# Pairing a minibinder with a strand of a MutT/nudix protein

An exposed protein strand poses a chemical problem: a partner must satisfy its backbone hydrogen bonds while accommodating a mix of charged and nonpolar side chains. The target here is a MutT/nudix family protein from Bacillales.

Target sequence: MMLKYTIGFIKRGNEILMLNRNSSPDMGKWNGVGGKFEEGETPLECIIRETYEETGIRLKKEDVIYSGAVTWASENGRSGMYAFITEVPHDFEYTAPIEMVEGILCWKKIQWVCDEKNLGVVGHVPHFLPKMLSDEKQYEHRFFFSNGTVKKYEQIPLSDELTF

Starting binder: SSIDDYDPFENVVVEPKDGELVIKVELKAWDKNGEEVFEGVRELIAPLEYLKDEEKVEKIADKLADEVEEEFRKKLNQ

Predicted structure:
Amino acid sequence: MMLKYTIGFIKRGNEILMLNRNSSPDMGKWNGVGGKFEEGETPLECIIRETYEETGIRLKKEDVIYSGAVTWASENGRSGMYAFITEVPHDFEYTAPIEMVEGILCWKKIQWVCDEKNLGVVGHVPHFLPKMLSDEKQYEHRFFFSNGTVKKYEQIPLSDELTF
Amino acid sequence: SSIDDYDPFENVVVEPKDGELVIKVELKAWDKNGEEVFEGVRELIAPLEYLKDEEKVEKIADKLADEVEEEFRKKLNQ
């Protein structure tokens, strides 16, 4: 099964560049950059394009690391996104907060982003992101929501269909 | 009272480790004030070949989840 979305996190030292989108879904909450594929894109091409569109940052393919898949239940089965992490130099110059067309970008401390009690971040992010940052193995991170709240989280080995 | 009154959260990890498959289920629960009132863990070490049998792995995880939920229910009745 091919997932419909990508998500990306740019790490600078102990900070992650986060986007607070000004539209649904998840309006008003901090999230990674990313979005839907365009025709013929690989997941890597998609996240590089989305990152540029949303932040103005041009990532090099060799710096963008596929870090696993994030999936959730939808009406038509499971949906999800391929997740990528890019580490930039500690002195990487990107002045934030900055308002862009899609919303506000801001460097956020990793500890703040990954706090499971943090209601300012899209609900599944504090669960999967710490695992992707600390473990070189790639997993499928499965989420089950009830009333907008994560009720179950599964970390399972990445299937061949989600490996590339 | 029901365990659902305590906002339960289930965390399942399936991980290849040292030539085996580790299946671990953790249940946490909080009261209405956000205070953690339960944390329980169950784990089973399975043959690595179970990695190819998603249905069997799911059944094991479900059994471990049932066991940790039962532990929580027992604490509620104390």

The binder has 78 residues, so every residue numbered above that belongs to the target. Initially, the binder's first strand pairs with target Lys151, Tyr153 and Gln155 through the backbones of Glu10, Val12 and Val14. All structures and outcomes here are computed predictions, not measurements.

## Trial 1: Phe9 to Trp, Glu10 to Ala, Asn11 to Leu

Q: Is putting tryptophan in place of Phe9, alanine in place of Glu10 and leucine in place of Asn11 a predicted upgrade or downgrade?

A: A large downgrade, so the starting design stays. In this first-strand stretch, Phe9 nestles against target His127, Val150, Lys151 and Tyr153, Glu10 forms a salt bridge with Lys152, and Asn11 grazes Tyr153. The variant cannot be placed reliably. Tryptophan may be too bulky, but no change is isolated.

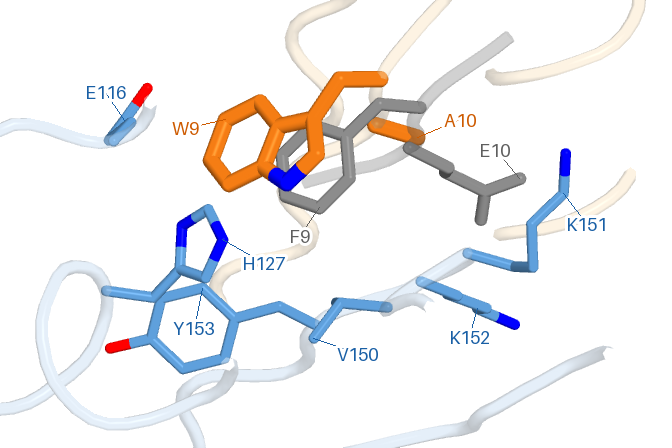
Trp9 and Ala10 near His127 and Val150 to Tyr153, with old side chains gray, new ones orange and target residues blue. The close-ups each come from a single predicted structure, whose polar contacts are dashed; the text goes by what most predictions agree on, which may be fewer bonds.

## Trial 2: Pro8 to Glu, Glu10 to Lys

Q: With glutamate in place of Pro8 and lysine in place of Glu10, is the design expected to bind better or worse?

A: Worse, by prediction, and both are dropped. Pro8 only brushes target Lys151, while Lys10 would bring a positive charge toward Lys152. Repulsion is plausible, but the variant's position is too uncertain to tell.

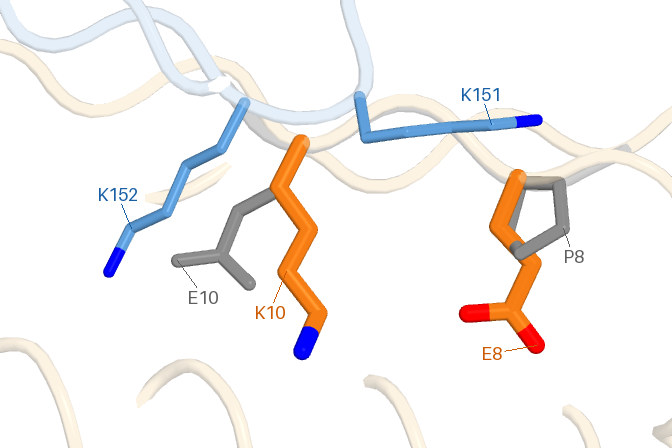
Glu8 and Lys10 with target Lys151 and Lys152.

## Trial 3: Val12 to Tyr

Q: Does tyrosine in place of Val12 raise, lower or preserve predicted binding?

A: It lowers it, so valine stays. Val12 sits within the paired strand, resting against target Glu154. No dependable binding arrangement emerges with tyrosine, whose large, polar-tipped ring may suit this spot poorly.

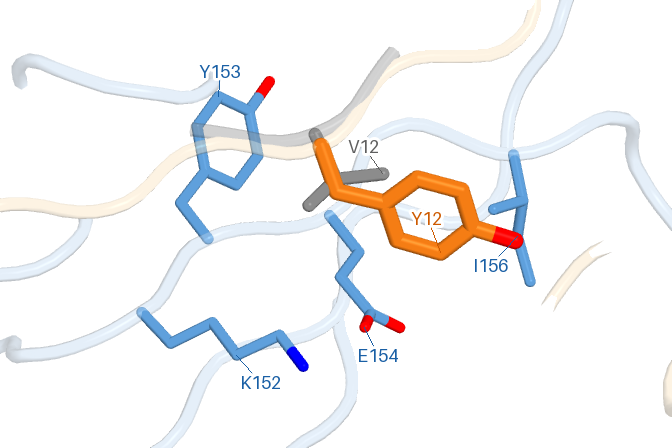
Tyr12 overlaid on the earlier pose, near target Lys152, Tyr153, Glu154 and Ile156.

## Trial 4: Ala61 to Lys

Q: Is lysine in place of Ala61 a gain or a loss for modelled binding?

A: Seemingly a gain, and it is kept. Ala61, in the second helix, has no lasting target contact. Lysine reaches Glu154, lying against it and forming a salt bridge. That apparently outweighs like charges approaching (Lys61 and Arg142, Glu58 and Glu154) and a lost hydrogen bond from Pro16's backbone to Lys137.

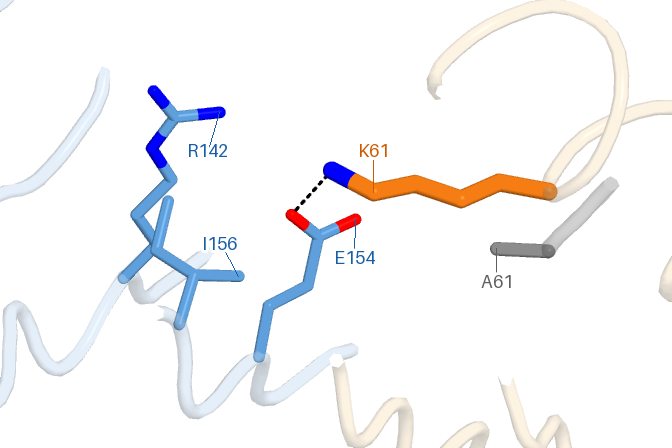
Lys61 with target Arg142, Glu154 and Ile156.

## Trial 5: Ser2 to Asn, Pro8 to Leu

Q: Do asparagine in place of Ser2 and leucine in place of Pro8 compromise predicted binding?

A: No, they strengthen it, and both are carried forward. Loop position 2 stays off the target, and Leu8 skims Lys151 as proline did. Pro16 regains its hydrogen bond to Lys137, but the changed residues' own contacts offer no explanation.

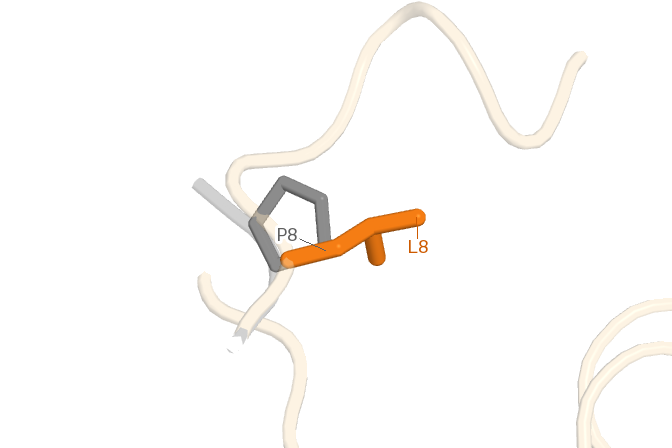
Leu8 replacing proline, with no target residue near enough to draw.

## Trial 6: Glu10 to Leu

Q: Is leucine in place of Glu10 expected to do at least as well as the best design so far?

A: Yes, it matches it, though it is not adopted. Leucine keeps the backbone pairing and still leans on target Lys152. The salt bridge there disappears, as does Pro16's hydrogen bond, suggesting that neither is essential.

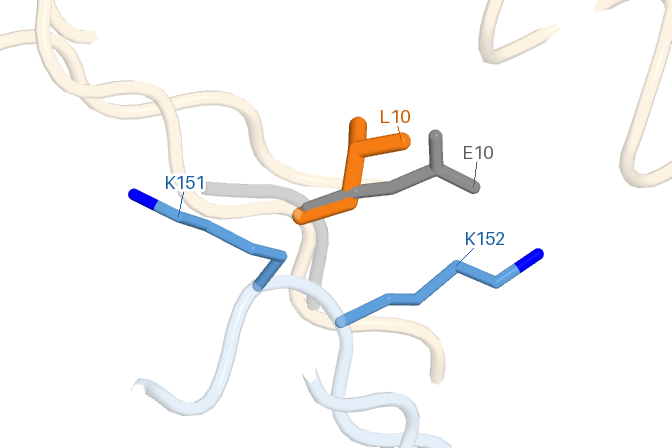
Leu10 beside target Lys151 and Lys152.

## Trial 7: Phe9 to Val, Glu15 to Gln

Q: Are valine in place of Phe9 and glutamine in place of Glu15 a predicted upgrade or downgrade?

A: A downgrade, and they are discarded. Valine scarcely reaches target His127, Val150 and Lys151, and loses Tyr153. Gln15, farther along the strand, gains a hydrogen bond to Tyr139, and binder Asp7 and Trp30 pick up Lys117. The missing ring is the likelier cause, though it is not tested alone.

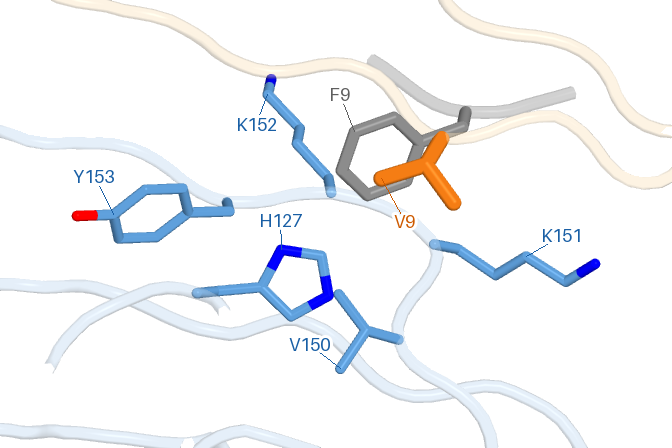
Val9 facing target His127, Val150, Lys151 and Tyr153.

## Trial 8: Phe9 to Tyr, Glu15 to Asp

Q: With tyrosine in place of Phe9 and aspartate in place of Glu15, does predicted binding improve or drop?

A: Neither, so the best design so far stands. Tyrosine retains most of the ring's contacts and hydrogen-bonds to target His127. Asp15 adds a salt bridge with Lys137 and a hydrogen bond to Tyr139. Extra polar contacts need not pay, perhaps because they displace water.

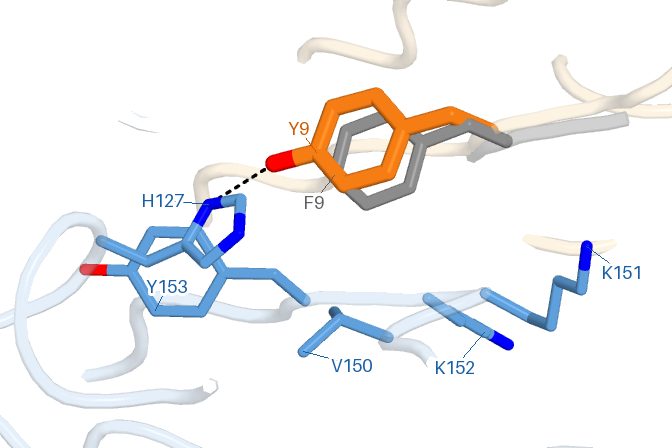
Tyr9 facing target His127, Val150, Lys151 and Tyr153.

## Trial 9: Lys17 to Glu, Ala46 to Val

Q: Do glutamate in place of Lys17 and valine in place of Ala46 raise, lower or preserve predicted binding?

A: They raise it, and both are kept. Neither position, in the first and third strands respectively, holds a target contact before or after. However, Glu15 now forms a salt bridge with Lys137 and both hydrogen-bonds to and rests on Tyr139, while Pro16 loses its hydrogen bond. The benefit seems indirect.

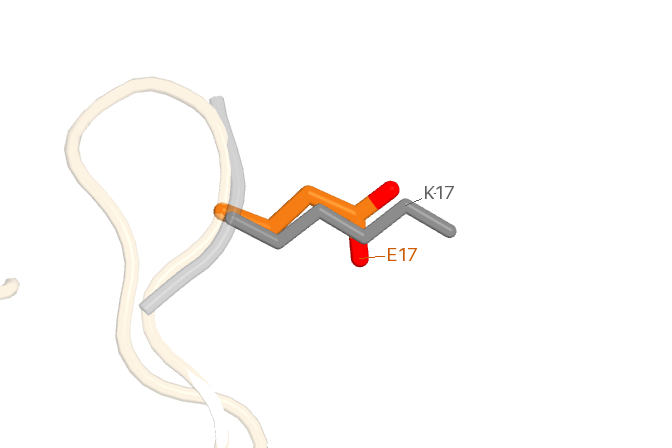
Glu17 replacing lysine, with no target residue within drawing range.

## Trial 10: Glu15 to Asp, Leu51 to Ala, Glu58 to Ile

Q: Are aspartate in place of Glu15, alanine in place of Leu51 and isoleucine in place of Glu58 a modelled gain or loss?

A: Seemingly a heavy loss, and none is kept. Asp15 preserves glutamate's contacts, but the helices lose theirs: Leu51 against target Pro157, Glu58's salt bridge with Arg142, and Lys61's packing against Glu154. Weaker helical support may be responsible, though the changes cannot be separated.

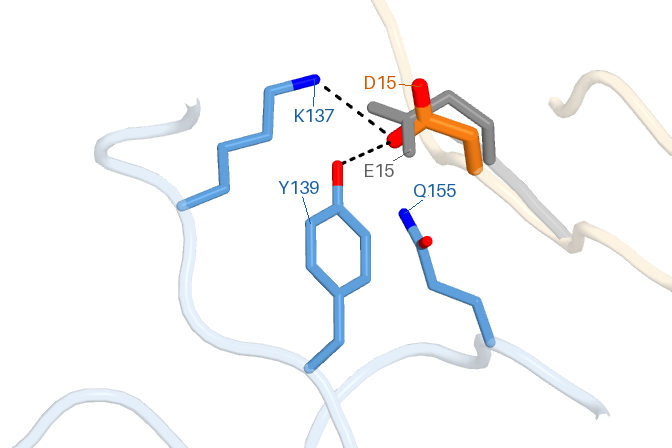
Asp15 with target Lys137, Tyr139 and Gln155.

## Trial 11: Glu39 to Lys, Leu44 to Lys, Val68 to Leu

Q: Do lysine in place of Glu39, lysine in place of Leu44 and leucine in place of Val68 compromise predicted binding?

A: No, they strengthen it, and all are carried forward. These third-strand and second-helix positions stay clear of the target, so contacts do not explain the gain. An effect on the binder's own fold is possible.

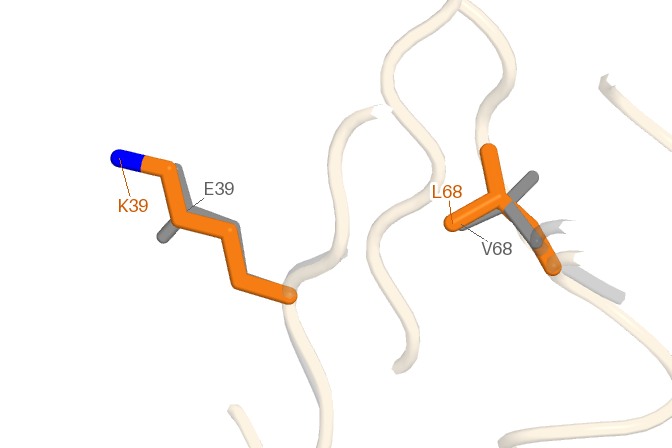
Lys39 and Leu68, with no target residue close enough to show.

## Trial 12: Leu8 to Ile, Glu10 to Tyr

Q: Are isoleucine in place of Leu8 and tyrosine in place of Glu10 expected to keep up with the best design so far?

A: Yes, they match it without replacing it. Position 8 still just grazes target Lys151. Glu10 already lacks its salt bridge at this stage, and tyrosine reproduces its backbone pairing and contact with Lys152.

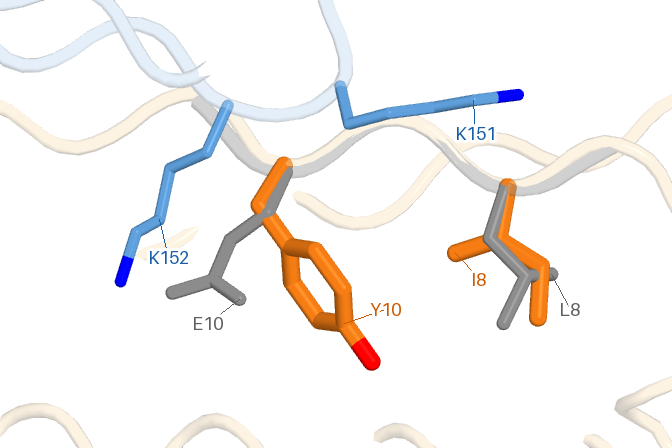
Ile8 and Tyr10 with target Lys151 and Lys152.

## Trial 13: Glu10 to Ile

Q: Is isoleucine in place of Glu10 a predicted upgrade or downgrade?

A: A sideways move, so glutamate stays. The backbone bonds and contact with target Lys152 persist, again suggesting that this position needs no negative charge.

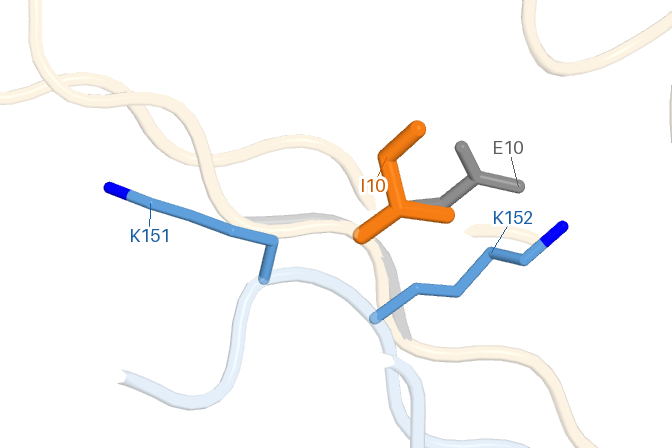
Ile10 beside target Lys151 and Lys152.

## Trial 14: Val12 to Asp

Q: With aspartate in place of Val12, is the design expected to hold the target more tightly or more weakly?

A: Far more weakly, by prediction, and the change is rejected. The variant finds no trustworthy placement. Aspartate favors strands poorly and would bring negative charge beside target Glu154. Together with the tyrosine result, this suggests a preference for something compact and nonpolar.

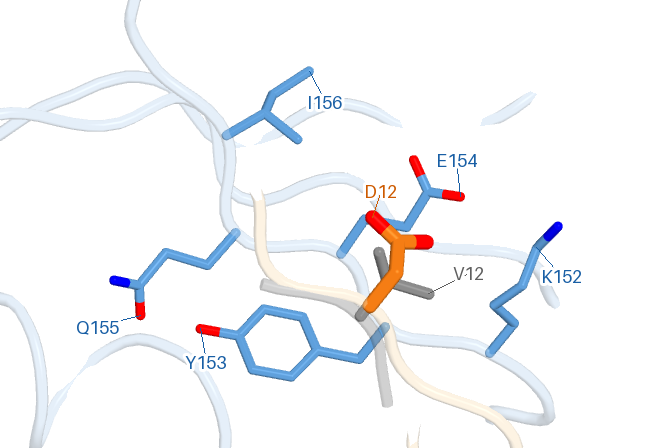
Asp12 overlaid on the earlier pose, near target Lys152 to Ile156.

## Trial 15: Glu10 to Arg, Val13 to Ile

Q: Do arginine in place of Glu10 and isoleucine in place of Val13 raise, lower or preserve predicted binding?

A: They lower it and are dropped. Arg10 keeps glutamate's contacts, and Ile13 brushes target Gln155 as valine does. Positive charge near Lys152 could explain both this and the lysine trial, but each includes a second change.

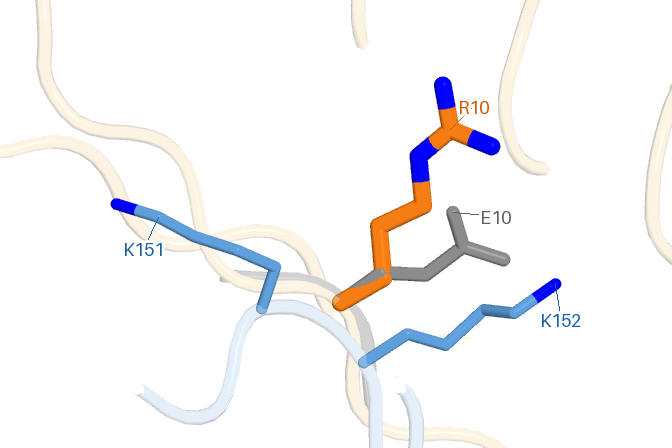
Arg10 beside target Lys151 and Lys152.

## Trial 16: Glu15 to Asp, Lys61 to Arg

Q: Are aspartate in place of Glu15 and arginine in place of Lys61 a modelled gain or loss?

A: Seemingly a large loss, so neither is kept. Asp15 retains its contacts. Arg61 keeps the salt bridge to target Glu154 and stays near Arg142, but no longer lies against Glu154. Trial 10 also combines that lost packing with Asp15, so either could matter.

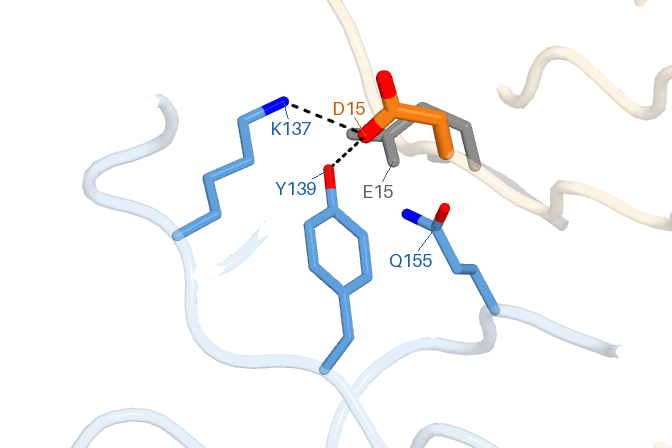
Asp15 near target Lys137, Tyr139 and Gln155.

## The final design

The overall best comes from trial 11 and is predicted to bind far better than the start, with a confidently modelled interface. It carries Asn2, Leu8, Glu17, Lys39, Lys44, Val46, Lys61 and Leu68.

Final sequence: SNIDDYDLFENVVVEPEDGELVIKVELKAWDKNGEEVFKGVREKIVPLEYLKDEEKVEKIKDKLADELEEEFRKKLNQ

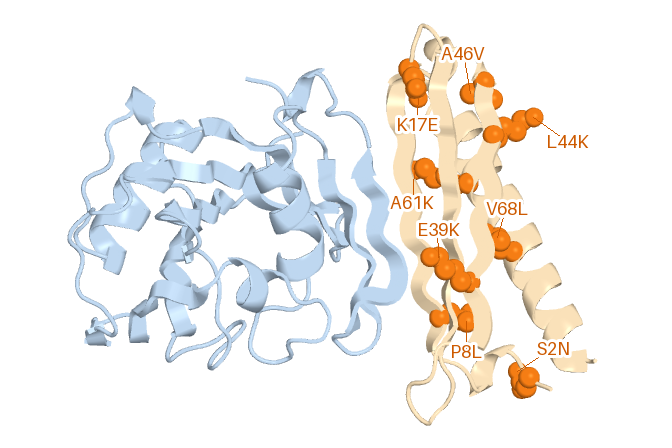
The final complex, with the target pale blue, the binder pale orange and changed side chains as orange spheres.

## What this target wants

The predictions favor a binder strand paired with target Lys151, Tyr153 and Gln155 through positions 10, 12 and 14. They favor an aromatic ring at 9, phenylalanine or perhaps tyrosine, and compact, nonpolar valine at 12. Position 10 accepts glutamate, leucine, isoleucine or tyrosine.

Around that strand, they favor lysine at 61 reaching Glu154 and glutamate at 15 meeting Lys137 and Tyr139. Binder Asp7 pairs with Lys151, while Val14, Pro16 and Leu51 cover Pro157, though none is tested alone. Positions outside the interface also appear to help.

The clearest things to avoid are aspartate and tyrosine at 12. Combined changes also cast suspicion on tryptophan or valine at 9, positive charge at 10, aspartate at 15, arginine at 61, and removing the helical contacts at 51 and 58.